Biochemist: What strikes me first about this target is a tyrosine on a helix, an aromatic ring in a neighborhood crowded with lysines and arginines. The protein is an RNA polymerase sigma-70 region 2 domain-containing protein from Liquorilactobacillus. The binder is a small protein of 67 residues, with two helices joined by a loop.

Target sequence: MKVNRYEQVLLDIIPELIIFLQKLGATKTEAEDLSQDIFIKAWQMDLELSPLQLKAYLKKAAKSHYIDLRRHQQRAKIIIDRFGPTLLKEVDDSVFCAETIKNKQRLFGALEKLTLVEQKLILERYQQRDSIQKIAEKNSLSQAAVKMRLYRVKRKLRRLMKRGWKSE

Starting binder, the first template: MDREELREFLQVLREFVRDMIDELIEERKSGDSEEDREEYMRLLRTLFEIYRALARFRQRVEEEEEQ

Structure prediction before any mutation:
Amino acid sequence: MKVNRYEQVLLDIIPELIIFLQKLGATKTEAEDLSQDIFIKAWQMDLELSPLQLKAYLKKAAKSHYIDLRRHQQRAKIIIDRFGPTLLKEVDDSVFCAETIKNKQRLFGALEKLTLVEQKLILERYQQRDSIQKIAEKNSLSQAAVKMRLYRVKRKLRRLMKRGWKSE
Amino acid sequence: MDREELREFLQVLREFVRDMIDELIEERKSGDSEEDREEYMRLLRTLFEIYRALARFRQRVEEEEEQ
């Protein structure tokens, strides 16, 4: 019943957006995540654009989105780099057991493996303290989509943290 | 490094880890857990230990500021 007349154009352009973003420096995962965000946003828009105009618009939006995400990733990396060594040193100087130090290092190792998009989402939710509604508005997503993405990021972290436990 | 930035960062990590704990527990209750029982208990213990360590570290930072 709900058929977006641009659906086929949007599906056809996704592989092209991924290649475009990778040429800008995005990883494959970052490019896929950004392309999905652009697809969802474009799906929700009621634009009267030709296929060529829509393609140009989407590339411009993807480039702008990637640049913004890169800036947020740089801020997140700076915070972790500035505080990470201090946190590890302070833990080593306290009465914490060796297992506690190992567990903190496991969490930080998992955090370093997150993509730009995943890190931006965490920063919006936890550092900027944006509500789910605010994050949804800023990213042109439903509140359910934001909740699911946050959930999936945390679930990914749990999988990364337990790597190697079964061979122990 | 700015102590206010450090305190903010520690609070961010604590809230994030608490959400992970809550979601792990809720997943187990609803039967959607990816973890077997041993993995679940180990993850839960690990996350609680991190949470408590972050709380203790934040308290030490706050005490040093008041001195």

Structural biologist: That tyrosine is Tyr126. One caution covers everything that follows: both the structures and the effects on binding are computed, and none of them is an experimental result. In the starting model, binder helix 1 runs past Tyr126 and the basic residues Lys154, Arg155 and Arg158, while helix 2 lies near Asn103, Met161 and Trp165.

Biochemist: The first step pairs p.Leu13Glu with p.Glu27Val, both on helix 1. How does the pair fare?

Structural biologist: It is predicted to be severely damaging, so the template stays. Leu13 sits against the target's Phe108, and Glu27 hydrogen-bonds to Tyr151 and forms salt bridges with Arg155 and Arg158. With both mutations, the model no longer places the binder reliably. Probably a charge suits the Phe108 contact poorly and valine cannot answer the arginines, but the two effects can't be separated.

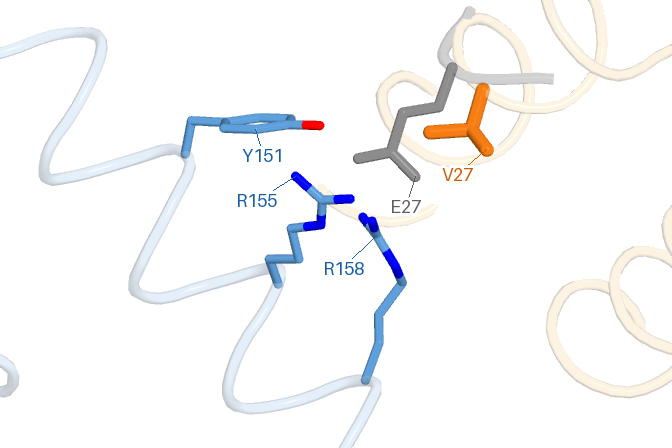
Close-up of p.Glu27Val laid onto the earlier design's pose, with the old side chain in gray, the new one in orange and the target's Tyr151, Arg155 and Arg158 in blue. These views use one predicted model apiece and draw its polar contacts as dashes; the text counts only contacts that most of the models share.

Biochemist: Next is p.Glu49Asp, on helix 2. It keeps the charge and shortens the side chain.

Structural biologist: The mutant outperforms the template in silico and replaces it. Glu49 hydrogen-bonds to the target's Asn103. Asp49 keeps that bond, adds one to Thr100 and also packs against Thr100. The shorter acid seems to fit this polar patch better.

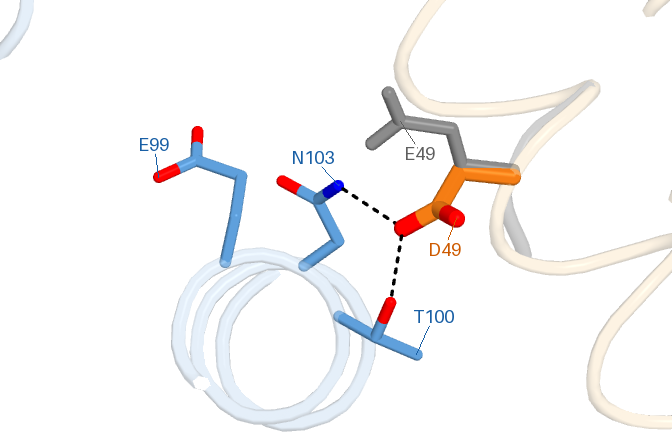
Close-up of p.Glu49Asp with the target's Glu99, Thr100 and Asn103.

Biochemist: Then p.Met20Asp on helix 1 comes together with p.Arg56Gln on helix 2.

Structural biologist: Predicted binding is far weaker, and the Asp49 template is kept. Met20 rests on Lys154 and Leu157 of the target, and Arg56 on Phe96. The double mutant has no trustworthy placement, so its new contacts can't be read. Swapping a greasy side chain for a charged one beside Leu157 is a plausible cause, though Arg56 changes too.

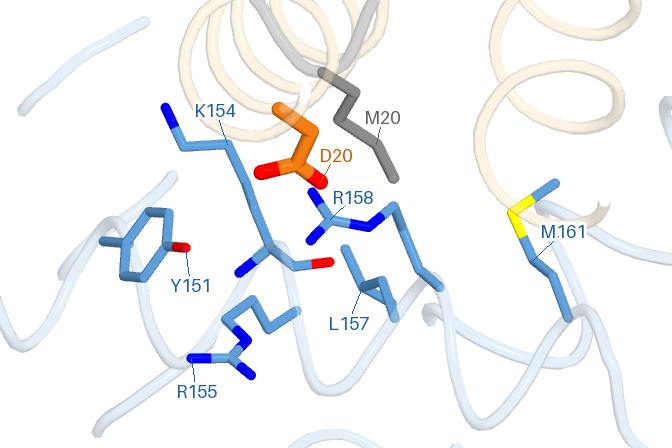
Close-up of p.Met20Asp laid onto the earlier design's pose, with the target's Tyr151, Lys154, Arg155, Leu157, Arg158 and Met161.

Biochemist: The following step has two helix 1 mutations, p.Glu15Asn and p.Glu23Asp.

Structural biologist: Together they are predicted to be tolerated, with no real change, and the template stands. Glu15 pairs with the target's Arg129; Asn15 gives that up and leans on Tyr126 instead. Asp23 keeps both the packing and the salt bridge that Glu23 has with Lys154, presumably because the negative charge is still there.

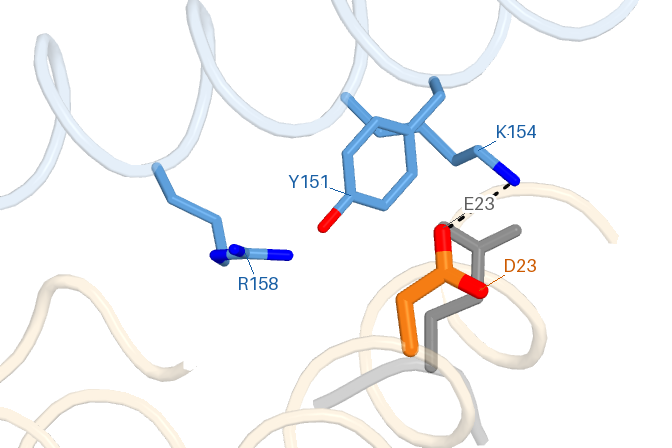
Close-up of p.Glu23Asp with the target's Tyr151, Lys154 and Arg158.

Biochemist: Position 15 comes up again, alone this time: p.Glu15Ser.

Structural biologist: Again the prediction is neutral, and the template is unchanged. Ser15 loses the salt bridge to Arg129 and makes only slight contact with Tyr126. Since nothing else is mutated, the Arg129 salt bridge appears to contribute little to predicted binding.

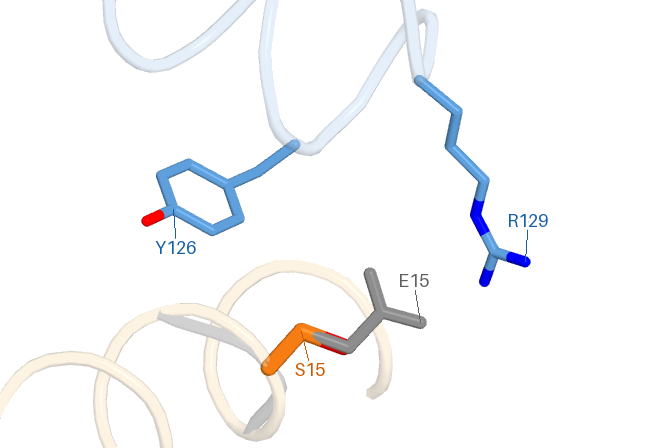
Close-up of p.Glu15Ser with the target's Tyr126 and Arg129.

Biochemist: Now p.Glu34Gln in the loop, along with p.Thr46Ser on helix 2.

Structural biologist: This pair underperforms in silico and is not carried forward. Glu34 has salt bridges to the target's Arg155 and Arg159, whereas Gln34 manages only a hydrogen bond to Arg155. Ser46 still packs on Asn103 and gains a hydrogen bond to it. The lost charge at 34 is the likelier problem, but the pair doesn't prove it.

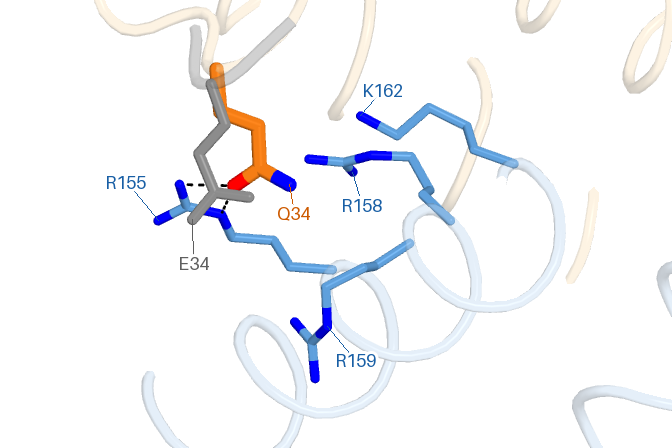
Close-up of p.Glu34Gln with the target's Arg155, Arg158, Arg159 and Lys162.

Biochemist: Two more on helix 2: p.Leu43Met and p.Gln59Arg.

Structural biologist: The double mutant is predicted to bind more tightly and becomes the template. Leu43 packs on the target's Arg158, Lys162 and Trp165; Met43 holds all three and adds Met161. Residue 59 has no steady contact before or after. Glu35 loses its contacts with Lys162, so the gain has a cost. The longer, still nonpolar Met43 may explain the result, but Arg59 can't be excluded.

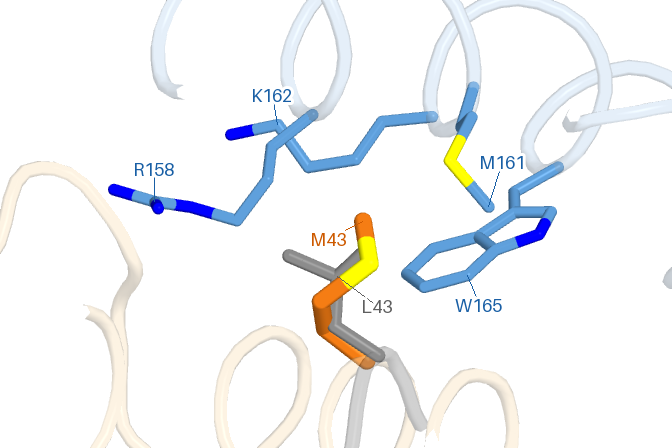
Close-up of p.Leu43Met with the target's Arg158, Met161, Lys162 and Trp165.

Biochemist: Back to helix 1, where p.Phe16Tyr is combined with p.Glu23Gln.

Structural biologist: The combination is predicted to be highly damaging, and the template remains. Phe16 packs among Leu111, Ile122, Tyr126, Lys154 and Leu157 of the target, while Glu23 touches Tyr151 and pairs with Lys154. The mutant has no dependable pose. Tyrosine brings a polar group into a largely greasy pocket, and glutamine removes a charge facing Lys154; either could be to blame.

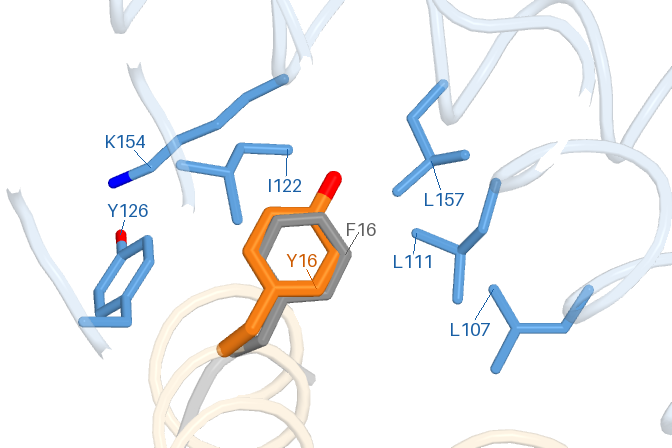
Close-up of p.Phe16Tyr with the target's Leu107, Leu111, Ile122, Tyr126, Lys154 and Leu157.

Biochemist: Tyrosine then appears on both helices at once, as p.Glu27Tyr and p.Phe57Tyr.

Structural biologist: Predicted binding is weaker, and the template holds. Tyr27 still packs on the target's Tyr151 but loses the hydrogen bond to it and the salt bridges to Arg155 and Arg158. Phe57 packs on Leu87 and Glu90; Tyr57 has no lasting contact. The whole pose also shifts, which blurs the blame, though losing an acid that faces two arginines is a reasonable suspect.

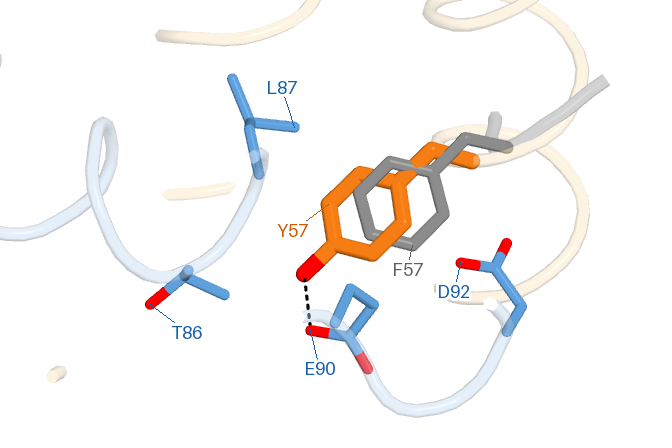
Close-up of p.Phe57Tyr with the target's Thr86, Leu87, Glu90 and Asp92.

Biochemist: In the loop, p.Ser33Tyr joins p.Glu34Gln.

Structural biologist: The pair is predicted to bind more weakly than the template, which stays in place. Ser33 has only a marginal contact with the target's Arg155, and Tyr33 has none that lasts. Gln34 loses everything Glu34 had with Arg155 and Arg159. Glu35 switches its salt bridge from Arg158 to Lys162, which evidently doesn't compensate. Removing the charge at 34 again coincides with a loss, and again with a partner mutation.

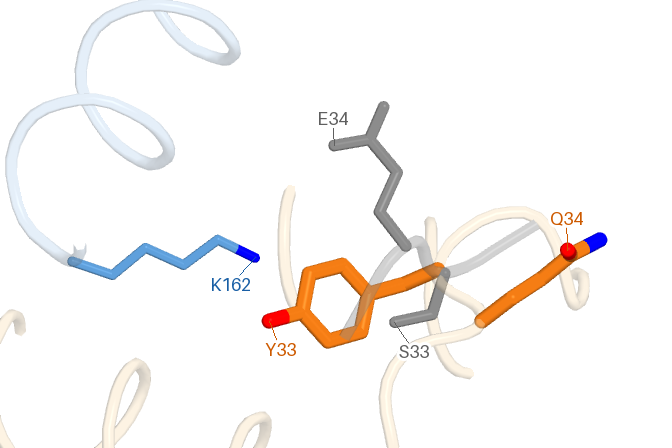
Close-up of p.Glu34Gln and p.Ser33Tyr, with the old binder laid onto the new pose, near the target's Lys162.

Biochemist: Next, a single mutation on helix 2, p.Met41Arg.

Structural biologist: It underperforms in silico, so the template is retained. Neither Met41 nor Arg41 has a steady contact with the target. A few contacts vanish elsewhere, including those of Phe16 with Leu111 and Glu34 with Arg155, but nothing at position 41 itself explains the drop.

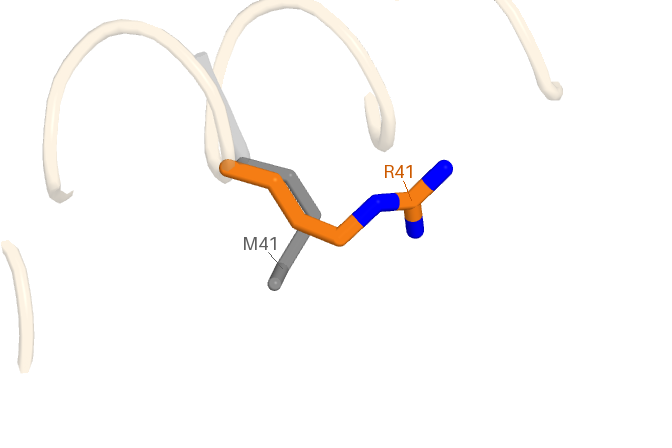
Close-up of p.Met41Arg, with no target residue close enough to be drawn.

Biochemist: Position 16 returns with p.Phe16Leu, paired with p.Glu8Asn, also on helix 1.

Structural biologist: This one outperforms the template in silico and takes its place. Leu16 keeps Tyr126, Lys154 and Leu157 but drops Leu111 and Ile122. Residue 8 has no steady contact either way. Fewer contacts with stronger predicted binding is not something the contact list explains. It does suggest that a smaller nonpolar side chain is acceptable at 16, with Asn8 as a possible contributor.

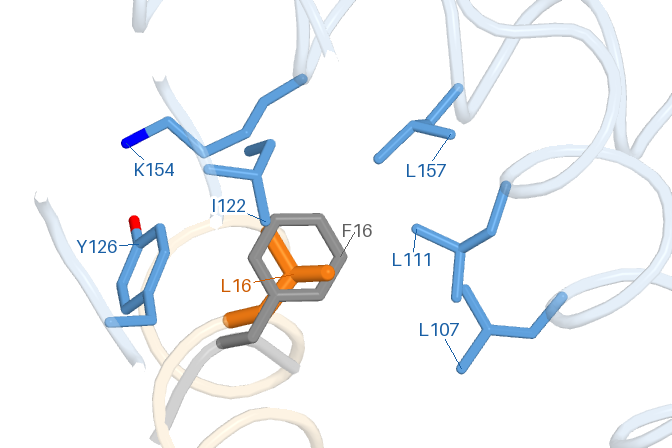
Close-up of p.Phe16Leu with the target's Leu107, Leu111, Ile122, Tyr126, Lys154 and Leu157.

Biochemist: Then p.Glu15Ala, by itself.

Structural biologist: It is predicted to be tolerated, essentially level with the template, which doesn't change. Ala15 keeps the packing on Tyr126 and loses the salt bridge to Arg129. That agrees with the serine result: the charge here seems dispensable.

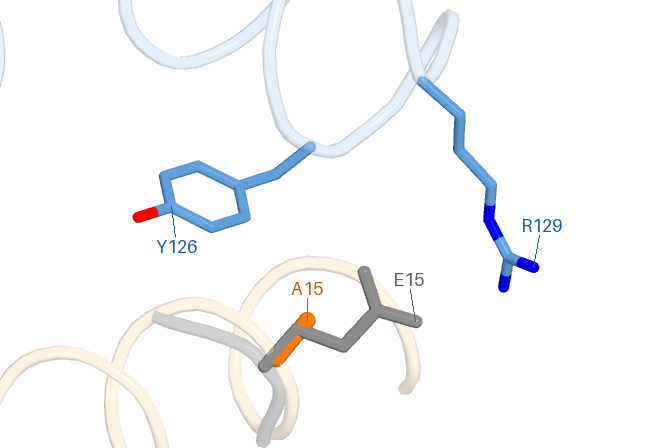
Close-up of p.Glu15Ala with the target's Tyr126 and Arg129.

Biochemist: The next step joins p.Asp19Tyr on helix 1 and p.Arg42Ile on helix 2.

Structural biologist: Predicted binding is much weaker, and the template survives. Asp19 hydrogen-bonds to the target's Tyr126 and forms a salt bridge with Lys154; Tyr19 only packs on Tyr126. Arg42 packs on Trp165 and pairs with Glu168, although it also sits near the like-charged Arg106. Ile42 keeps just Trp165. Each mutation discards a salt bridge, a likely reason for the fall, but their shares are unknown.

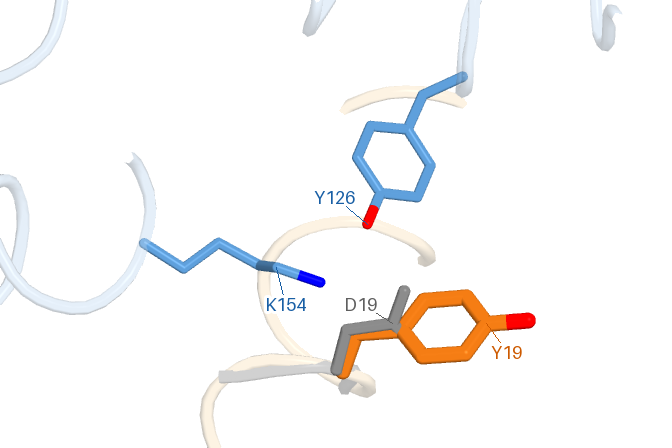
Close-up of p.Asp19Tyr with the target's Tyr126 and Lys154.

Biochemist: And p.Tyr40Leu, alone on helix 2?

Structural biologist: It is predicted to be damaging, to a moderate degree, and is left out of the template. Residue 40 has no steady target contact as tyrosine or as leucine. Glu34 loses its salt bridge with Arg159 while Met43 gains packing on Lys162. The contacts offer no direct explanation.

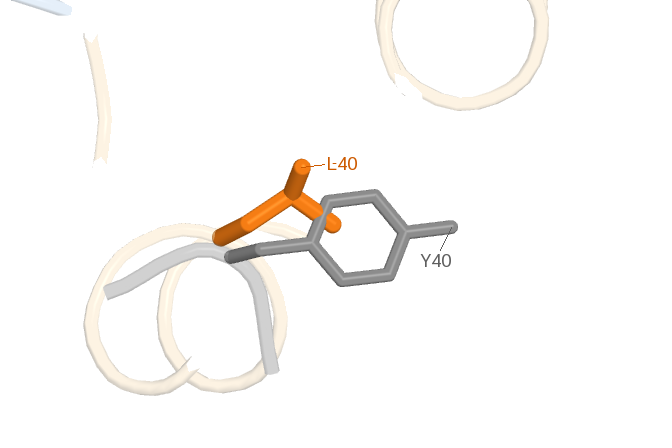
Close-up of p.Tyr40Leu, with no target residue close enough to be drawn.

Biochemist: Last come two helix 1 mutations, p.Phe9Trp and p.Glu15Gln.

Structural biologist: They make no appreciable difference to predicted binding, and the template stays. Phe9 packs on the target's Ile79 and Phe83; Trp9 keeps Ile79 and trades Phe83 for Leu123. Gln15 retains Tyr126 without the Arg129 salt bridge. One large aromatic seems able to stand in for another at 9.

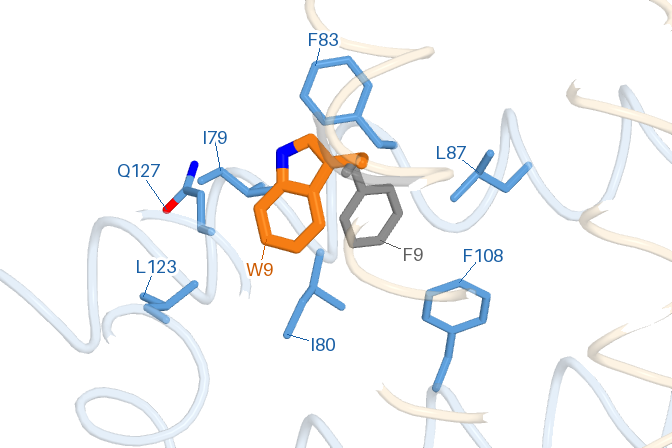
Close-up of p.Phe9Trp with the target's Ile79, Ile80, Phe83, Leu87, Phe108, Leu123 and Gln127.

Biochemist: So which design finishes on top?

Structural biologist: The template set by p.Glu8Asn and p.Phe16Leu, which also carries p.Leu43Met, p.Glu49Asp and p.Gln59Arg. It is predicted to bind far more tightly than the starting design, and its modelled interface is confident.

Best design: MDREELRNFLQVLRELVRDMIDELIEERKSGDSEEDREEYMRMLRTLFDIYRALARFRRRVEEEEEQ

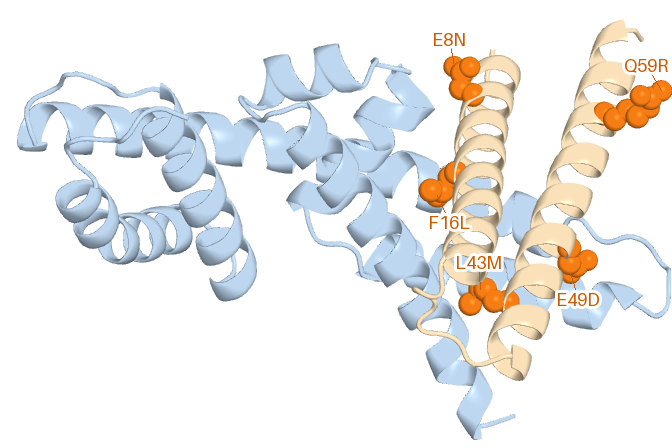
The whole final complex, with the target in pale blue, the binder in pale orange and the side chains that differ from the start as orange spheres.

Biochemist: What, then, does this target want from a binder?

Structural biologist: The predictions favor acids facing its basic helix: Asp19 and Glu23 toward Lys154, Glu27 toward Arg155 and Arg158, and Glu34 toward Arg155 and Arg159. Aspartate also serves at 23. Every mutation that removed one of these charges came with a partner, and every such pair scored worse, so the pattern is consistent but not isolated. Position 15 is the exception, since serine or alanine alone is tolerated there.

Between the charges, the predictions favor nonpolar side chains: Leu13 by Phe108, Met20 by Leu157, Leu16 by Tyr126 and Leu157, and Met43 by Met161 and Trp165. Position 9 accepts a large aromatic. On helix 2, Asp49 suits Thr100 and Asn103, the clearest single gain, and Arg42 is worth keeping for Glu168 and Trp165.

What to avoid, on these predictions, is an acid at 13 or 20, tyrosine at 16 or 57, and neutral replacements for the acids facing lysine and arginine, with the caveat that all of these were seen only in pairs. Met41 and Tyr40 deserve caution too: each was changed alone, and predicted binding weakened though neither touches the target steadily.